# Fitting an antibody to the TRAM domain of RimO

How does an antibody grip a surface where greasy side chains lie next to charges of both signs? Covering the nonpolar patches can strip water from the charges, which then need new partners. That is the problem posed by the TRAM domain of RimO, the ribosomal protein uS12 methylthiotransferase from Thermus thermophilus.

Target: QRFVGKTLEVLVDELPEPGLAVGRTYRDSPGIDGVVYVETDGTVRVGERIPVRILRADTYDLHGVQA

Starting antibody Fv: VH: QVQLKQSGPGLVQPSQSLSITCTVSGFSLTRYAVHWVRQSPGKGLEWLGVIWSNGNTRYNTPFTSRLSINKDNSKSQVFFKMNSLQSNDTAIYYCARGDRIFPNVMDYWGQGTLVTVSA VL: DILLTQSPVILSVSPGERVSFSCRASQSIDLALHWYQQRTNGSPRLLIKYADVRMDGIPSRFSGSGSGTDFTLSINSVESEDIADYYCQQSGSDQLTFGAGTKLELK

In silico complex, binder last:
């Protein structure tokens, strides 16, 4: 799980609240079965692919900010 | 507007207990963690512990035997209790909100509660 | 436990000067280093999270950089309202720690 510091393309699945998106990245990476939580600028739509800089990883999920 | 308001100042006798209530507004305790941090001339800023959105807690190791953090989500209140205070516990005590996505980063802080442990 | 060492203890500058604050971690914390400002009689204020992500409402003269063990906060042109203490904090482990702070003062 060496994604911290990298920018990944994230497909936005849902927008549960303002400034927060939840999505998926399309990567060959063992140990990442979960979602990507993204701090966004608020203009993102479901179905968009956005660049996300990964700042933290836990066992299943990634957390980042829209790049 | 996000606010964390702490109960008033305290003068505590040695070996007594300290209780502080942090009342929050502008966000829900079911979504955000709340941290406690104190600040003293001798030790600077010290992280004391956190209560997560789900109610689980984690304490800074030297405080685990005498610190208890609880909350009431419906009242928007977080309760800090520390037992067996001594003079070196004199400090300003803060509650602070964890960031939504990065909860170990403290984005909004209470005004602080000065606690003086008398001799 | 992860020790954060801030240097220098005091920075004395004139308005308009560029200033840099150093924070060094005793072991690698990747990007998990955050900067706070505390003015006299005030509560800490989060400026920058995860080394270089400036919080909303923080003036653009503040910037952060670094990764691993060596981190820097910079103010590219100091203003009088920037007079404060500055602290770094790490979240690279479950036991959060703060640096001892750097005081920014006017000459």
């Amino acid at each position: 799980q060496r994604f911290v510091g990298k920018t990944l393309e994230v497909l936005v699945d849902e927008l549960p609240e303002p400034g927060l998106a939840v999505g998926r990245t399309y990567r060959d990476s063992p140990g990442i079965d979960g979602v990507v939580y993204v701090e966004t600028d608020g203009t993102v739509r479901v179905g968009e692919r956005i660049p996300v800089r990964i700042l933290r990883a836990d066992t299943y999920d990634l957390h980042g900010v829209q790049a | 507007q996000v606010q964390l308001k702490q109960s008033g100042p305290g003068l505590v006798q040695p070996s007594q207990s300290l209780s502080i209530t942090c009342t929050v507004s502008g966000f829900s305790l079911t979504r955000y963690a709340v941290h406690w941090v104190r600040q003293s001339p001798g030790k600077g800023l010290e992280w004391l512990g956190v209560i997560w959105s789900n109610g689980n807690t984690r304490y800074n190791t030297p405080f685990t035997s005498r610190l208890s953090i609880n909350k009431d989500n419906s009242k928007s209140q977080v309760f800090f209790k520390m037992n067996s205070l001594q003079s070196n516990d004199t400090a300003i005590y803060y509650c602070a909100r964890g960031d939504r996505i990065f909860p170990n980063v403290m984005d909004y802080w209470g005004q602080g509660t000065l606690v003086t442990v008398s001799a | 436990d992860i020790l954060l060492t801030q240097s220098p203890v005091i920075l004395s500058v004139s308005p308009g000067e560029r200033v840099s604050f150093s924070c060094r971690a005793s072991q690698s914390i990747d990007l998990a280093l955050h900067w706070y400002q505390q003015r006299t009689n005030g509560s800490p204020r989060l400026l920058i999270k995860y080394a270089d992500v400036r919080m909303d409402g923080i003036p653009s003269r503040f910037s952060g950089s670094g990764s691993g063990t060596d981190f820097t906060l910079s103010i590219n042109s100091v203003e009088s309202e920037d007079i404060a203490d500055y602290y770094c904090q790490q979240s690279g482990s479950d036991q959060l720690t703060f640096g001892a702070g750097t005081k920014l003062e006017l000459k």

All structures and outcomes here are model predictions, untested by experiment. HC and LC mark the antibody's heavy and light chains, and residues without a prefix belong to the target. Numbering is sequential along each chain. Each design is built from the best design so far and compared with it.

## The central strands and their edges

Problem: What does HC Phe102Arg do in CDR-H3?

Solution: Computed binding goes down sharply. The phenylalanine lies against Leu55, Arg56, His63, Gly64 and Val65, whereas with arginine the model cannot place the antibody reliably. A positive charge probably suits neither this partly nonpolar patch nor the neighboring Arg56.

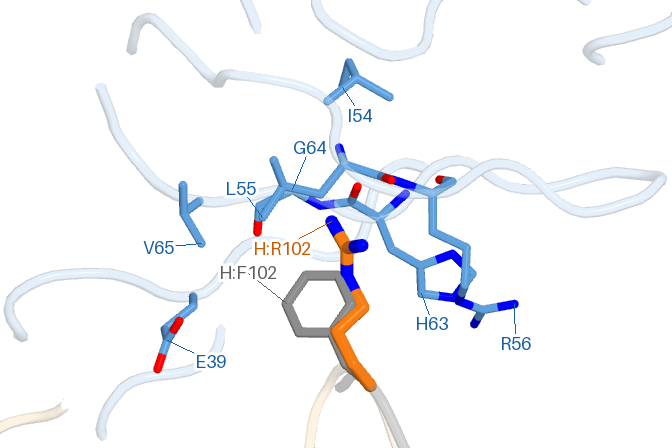
HC Phe102Arg overlaid on the earlier pose near Leu55, Arg56 and Val65, with the old side chain gray, the new one orange and target residues blue. These views use one predicted model apiece and draw its polar contacts as dashes; the text follows the consensus of the predictions, so the two can differ.

Problem: How does the framework mutation LC Lys49Asn fare?

Solution: It ranks far worse. The lysine forms a salt bridge with Glu39, and the variant has no dependable binding geometry. Short, neutral asparagine presumably cannot replace that charge pair.

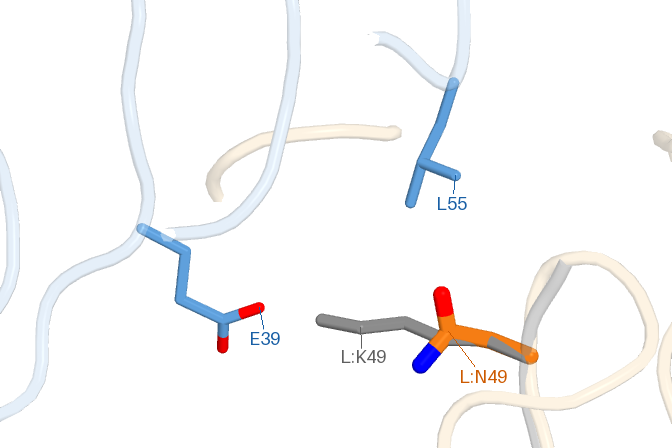
LC Lys49Asn overlaid on the earlier pose, with Glu39 and Leu55.

Problem: What follows from LC Leu31Gln in CDR-L1?

Solution: Predicted binding is greatly reduced. Leucine's contact with Val4 gives way to a hydrogen bond from glutamine to Arg53. An exposed hydrogen bond competes with water, so it may be poor payment for a lost hydrophobic contact.

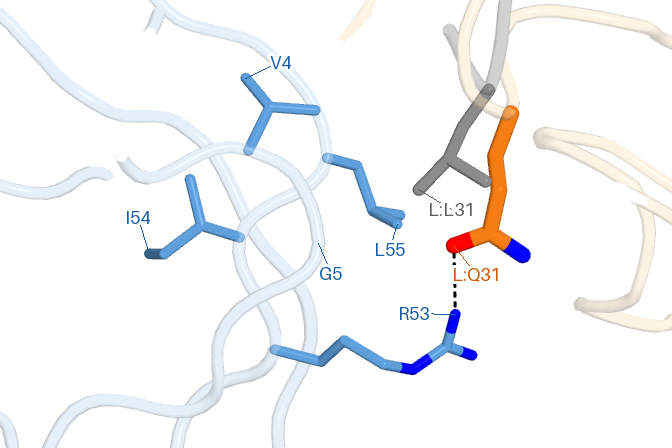
LC Leu31Gln beside Val4, Arg53 and Leu55.

Problem: What is the joint effect of HC Arg100Leu/HC Ile101Val/LC Asp30Glu?

Solution: The predicted effect is positive, and all three mutations are carried forward. HC Leu100 gives up arginine's salt bridge to Glu17 but still touches that residue and adds Leu20. HC Val101 trades isoleucine's Leu20 contact for Tyr37 and Val38, keeping Glu39 and His63. The longer LC Glu30 rests against Val4, which aspartate only grazed, and HC Arg31 now meets Glu17. Closer packing is a plausible explanation, though no single mutation can be credited.

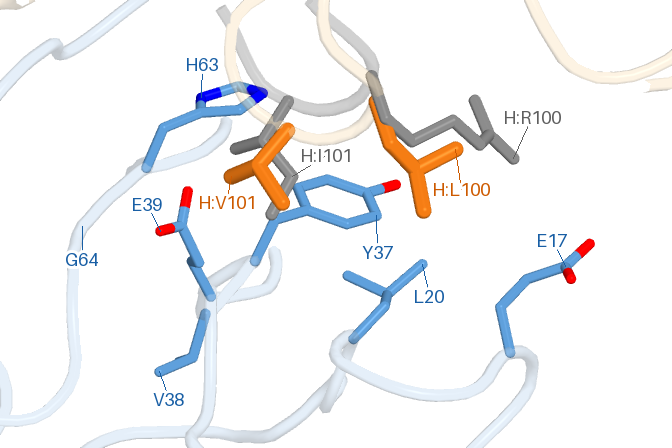
HC Ile101Val and HC Arg100Leu among Glu17, Leu20, Tyr37, Val38 and His63.

Problem: Where does HC Val101Ile/HC Phe102Ile/LC Leu31Ser lead?

Solution: It is expected to reduce affinity severely. The pose becomes uncertain after changes to three hydrophobic contacts: HC Val101 by Tyr37 and Val38, HC Phe102 over the central strands, and LC Leu31 against Val4 and Leu55. Losing the ring and the leucine probably removes useful nonpolar surface, but the effects cannot be separated.

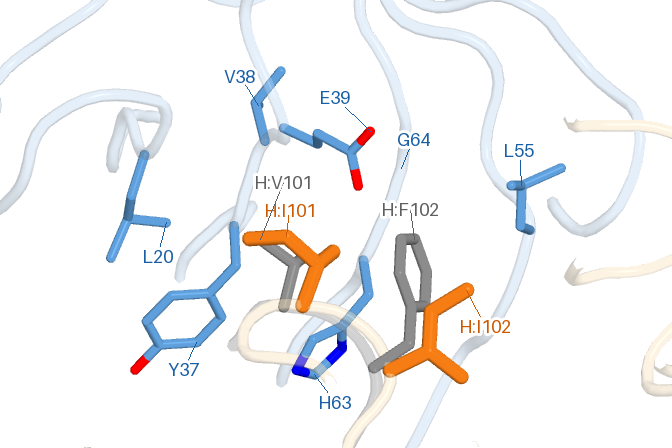
HC Val101Ile and HC Phe102Ile overlaid on the earlier pose near Tyr37, Leu55 and His63.

## The CDR1 loops

Problem: What happens with HC Arg31Lys?

Solution: Predicted binding is essentially unchanged, and arginine stays. Both side chains lie along Glu17 and form a salt bridge with it, so either long, positive residue seems to serve.

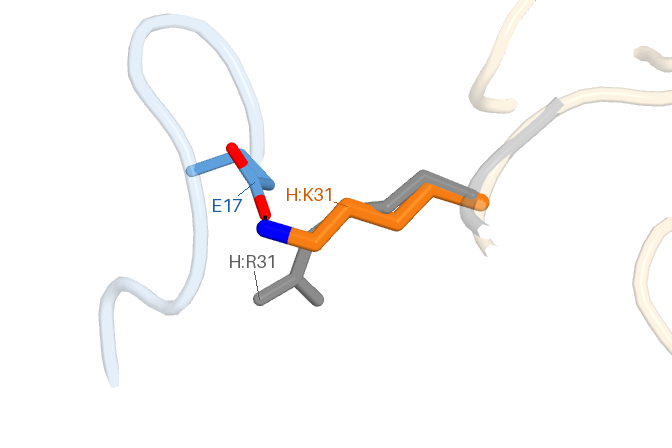
HC Arg31Lys next to Glu17.

Problem: And with LC Ala32Gly?

Solution: It ranks about the same and is not kept. Neither residue makes lasting contact with the target, which may be why the methyl group matters little. Elsewhere, HC Val101 exchanges packing against His63 for a backbone hydrogen bond to it.

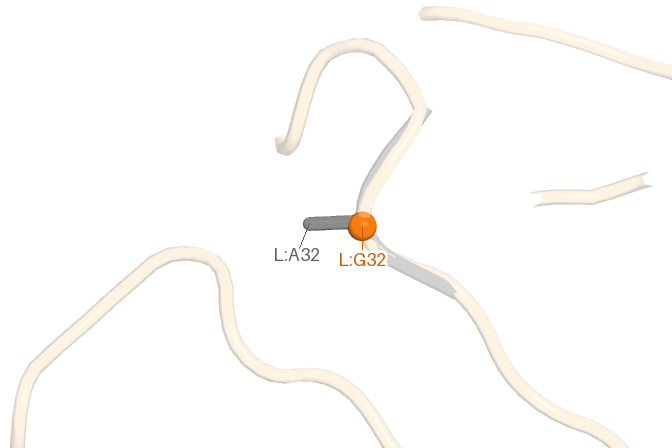
LC Ala32Gly, with no target residue close enough to draw.

## Around Arg56 and the CDR-H3 loop

Problem: What does LC Tyr50Glu do in CDR-L2?

Solution: The predicted effect is strongly negative. Tyrosine covers Leu55 and Arg56, and with glutamate no trustworthy pose emerges. An acid could in principle pair with Arg56, but it likely cannot replace the ring's broad contact.

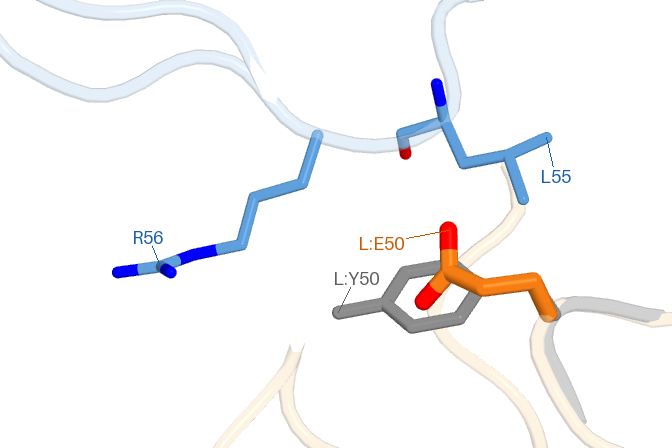
LC Tyr50Glu overlaid on the earlier pose, with Leu55 and Arg56.

Problem: What does HC Asn104Asp do in CDR-H3?

Solution: Computed binding goes up, making this the best design so far. Asparagine has no stable target contact, while the similarly sized aspartate forms a salt bridge with Arg56. HC Val101 also switches to its backbone hydrogen bond with His63. That switch brought no gain with LC Ala32Gly, so the new charge pair is the likelier cause.

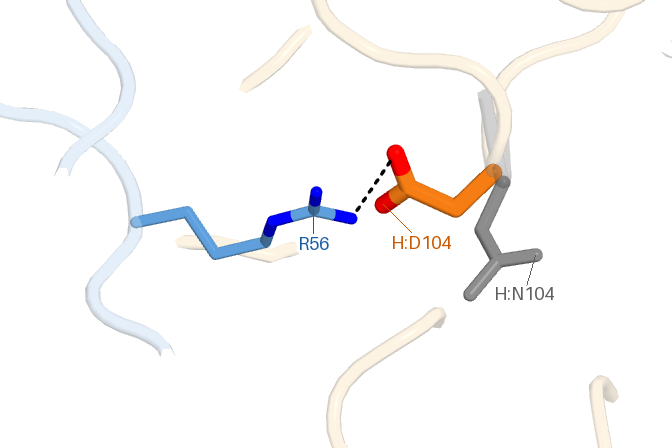
HC Asn104Asp beside Arg56.

Problem: How does HC Leu100Arg/HC Pro103Ala/HC Asp104His compare?

Solution: It ranks worse. HC Arg100 bridges to Glu17 and keeps the Leu20 contact, but HC Arg31 stops packing against Glu17. Alanine loses proline's faint touch on Arg56, histidine only brushes that residue, and HC Val101 loses its hydrogen bond to His63. The broken Arg56 salt bridge is a reasonable suspect among several.

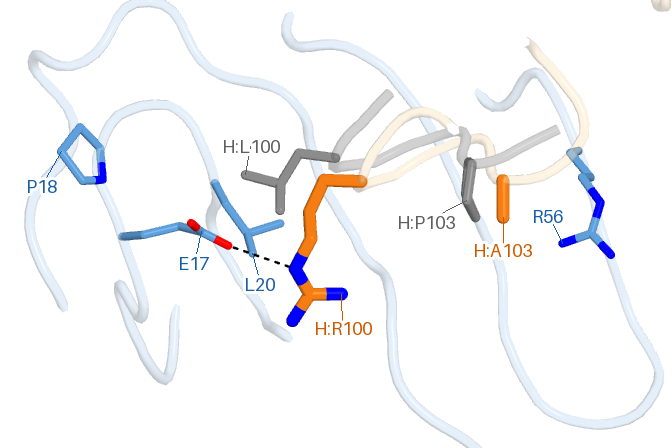
HC Leu100Arg and HC Pro103Ala with Glu17, Leu20 and Arg56.

Problem: What comes of LC Tyr50Phe/LC Asp52Glu/LC Val53Asp?

Solution: Computed binding goes down steeply, and the model settles on no convincing arrangement. The mutations remove a hydroxyl by Leu55 and Arg56, lengthen the acid paired with Arg53, and put a charge where valine skimmed Arg53 and Leu55. Any of these could disturb the fit.

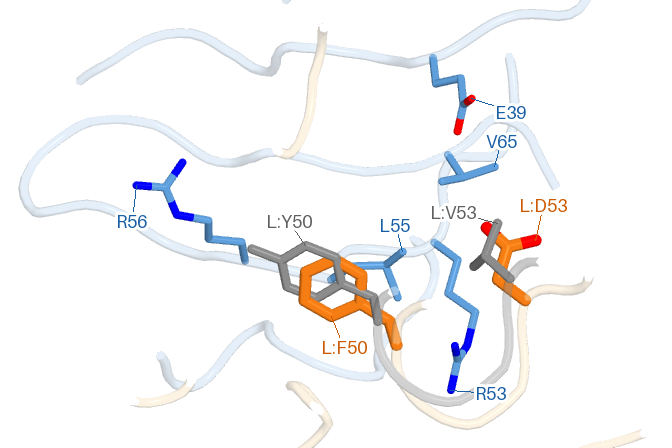
LC Tyr50Phe and LC Val53Asp near Arg53, Leu55 and Arg56.

Problem: What is the effect of HC Val101Tyr?

Solution: Predicted binding is reduced. Tyrosine hydrogen-bonds to Glu17 and touches Gly19, Leu20 and Glu39, but gives up valine's contacts with Tyr37, Val38 and His63. HC Leu100 and HC Arg31 lose their packing too, although LC Val53 gains contact with Leu55. The ring appears too large for valine's niche and displaces its neighbors.

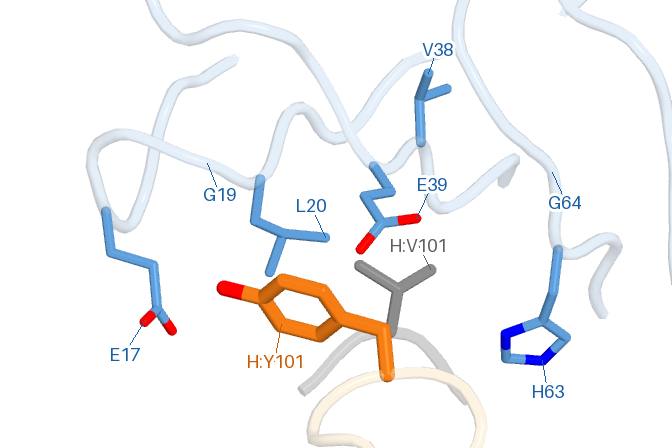
HC Val101Tyr among Glu17, Gly19, Leu20 and Glu39.

Problem: How does HC Asp104Arg fare?

Solution: This design ranks much worse. Aspartate pairs with Arg56, and arginine leaves the complex poorly defined, plausibly because two positive charges now face each other.

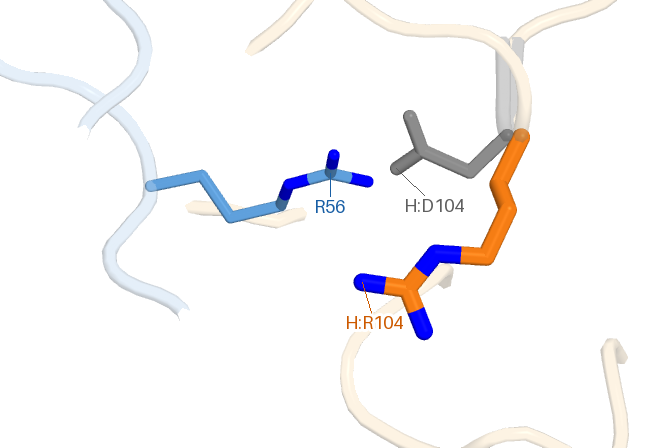
HC Asp104Arg overlaid on the earlier pose beside Arg56.

## The light chain face and its heavy chain neighbors

Problem: What happens with LC Lys49Ile?

Solution: It is expected to reduce affinity substantially. Isoleucine loses the Glu39 salt bridge and finds no lasting contact of its own. The Arg56 salt bridge and contacts with Val38 and Val4 also vanish, while HC Tyr32 picks up Glu17 and HC Val101 packs against His63. With both polar and nonpolar replacements faring badly, lysine's charge looks important.

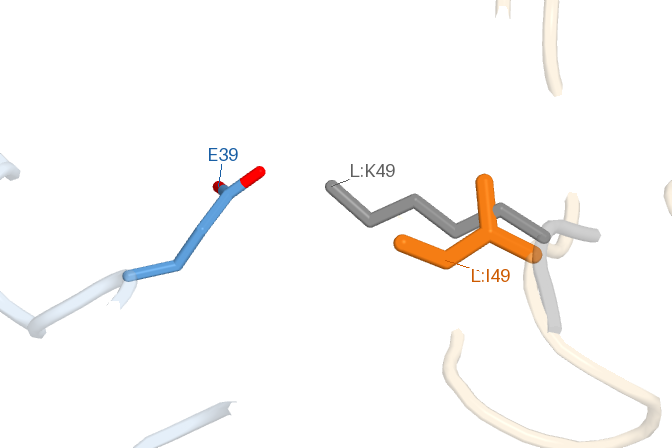
LC Lys49Ile near Glu39.

Problem: What does HC Asn56Asp/HC Asp104His/LC Glu30Leu bring?

Solution: The predicted effect is negative. HC position 56 stays clear of the target, and LC Leu30 touches Val4 as glutamate did. HC His104 again swaps the Arg56 salt bridge for a glancing contact, the most visible explanation, though it is not tested alone.

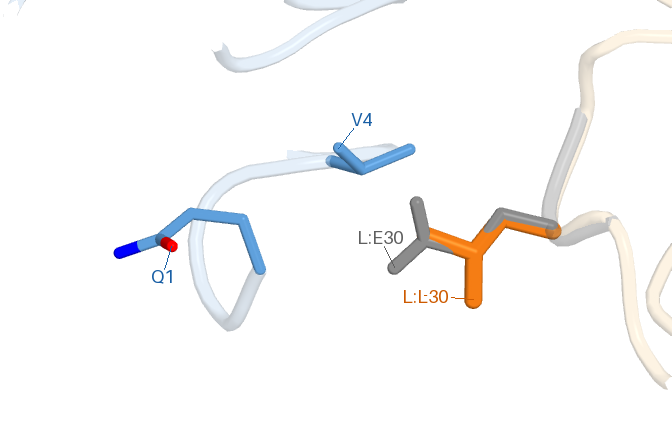
LC Glu30Leu with Gln1 and Val4.

Problem: What does LC Tyr50Phe do by itself?

Solution: Computed binding goes down. Phenylalanine still covers Leu55 and Arg56, yet HC Asp104 loses its salt bridge. The hydroxyl may help position that pair. The drop is smaller than in the CDR-L2 triple mutant, suggesting that the other two mutations together added to the cost.

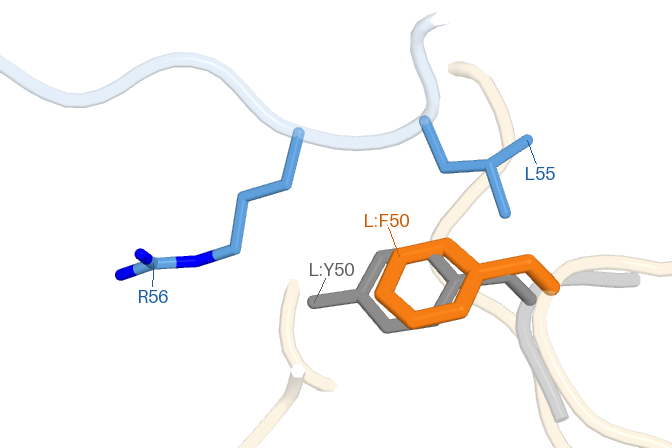
LC Tyr50Phe beside Leu55 and Arg56.

Problem: How does HC Arg31Met/HC Leu100Phe/HC Phe102Trp turn out?

Solution: Predicted binding is markedly reduced. Methionine touches Glu17 without a salt bridge, and HC Phe100 shifts from Glu17 to Pro16 while keeping Leu20. Tryptophan retains phenylalanine's contacts and adds a hydrogen bond to Glu39, and HC Asp99 is no longer close to that like charge. The lost salt bridge or the extra bulk may be responsible, but the contacts do not explain so large a drop.

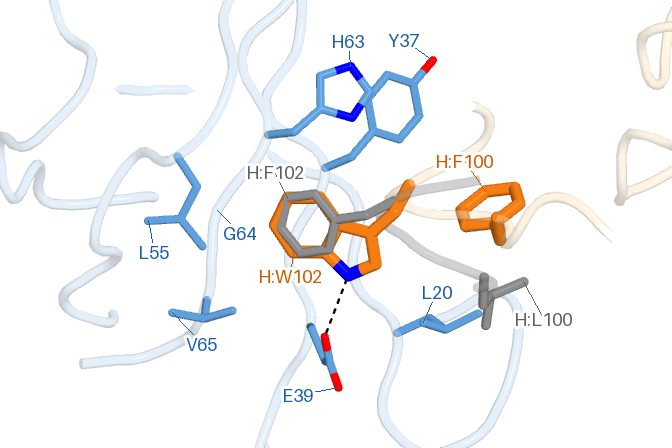
HC Phe102Trp and HC Leu100Phe with Leu20, Glu39, Leu55 and His63.

## What this target wants

The best design overall carries HC Arg100Leu/HC Ile101Val/HC Asn104Asp/LC Asp30Glu. It ranks far better than the start, and its interface is modelled with confidence.

Final sequence: VH: QVQLKQSGPGLVQPSQSLSITCTVSGFSLTRYAVHWVRQSPGKGLEWLGVIWSNGNTRYNTPFTSRLSINKDNSKSQVFFKMNSLQSNDTAIYYCARGDLVFPDVMDYWGQGTLVTVSA VL: DILLTQSPVILSVSPGERVSFSCRASQSIELALHWYQQRTNGSPRLLIKYADVRMDGIPSRFSGSGSGTDFTLSINSVESEDIADYYCQQSGSDQLTFGAGTKLELK

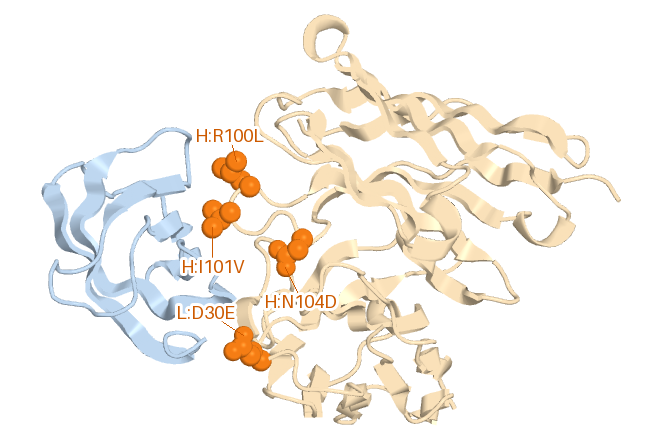
The whole final complex, with the target pale blue, the antibody pale orange and side chains that differ from the start as orange spheres.

The predictions favor a closely fitted nonpolar center. HC Phe102 covers Leu55, His63, Gly64 and Val65, a compact HC Val101 sits by Tyr37 and Val38, and HC Leu100 reaches Leu20. On the light chain, they favor hydrophobic LC Leu31 against Val4 and Leu55, and LC Tyr50, hydroxyl included, over Leu55 and Arg56.

Around that center, they favor complementary charges: LC Lys49 for Glu39, HC Asp104 for Arg56, and arginine or lysine at HC position 31 for Glu17. LC Asp52 pairs with Arg53, though it is never varied alone.

They argue against replacing either aromatic ring with a charge, making LC Leu31 polar, putting a bulky ring at HC position 101, neutralizing LC Lys49, or facing Arg56 with another arginine. Here, a new hydrogen bond is not predicted to make up for the packing it displaces.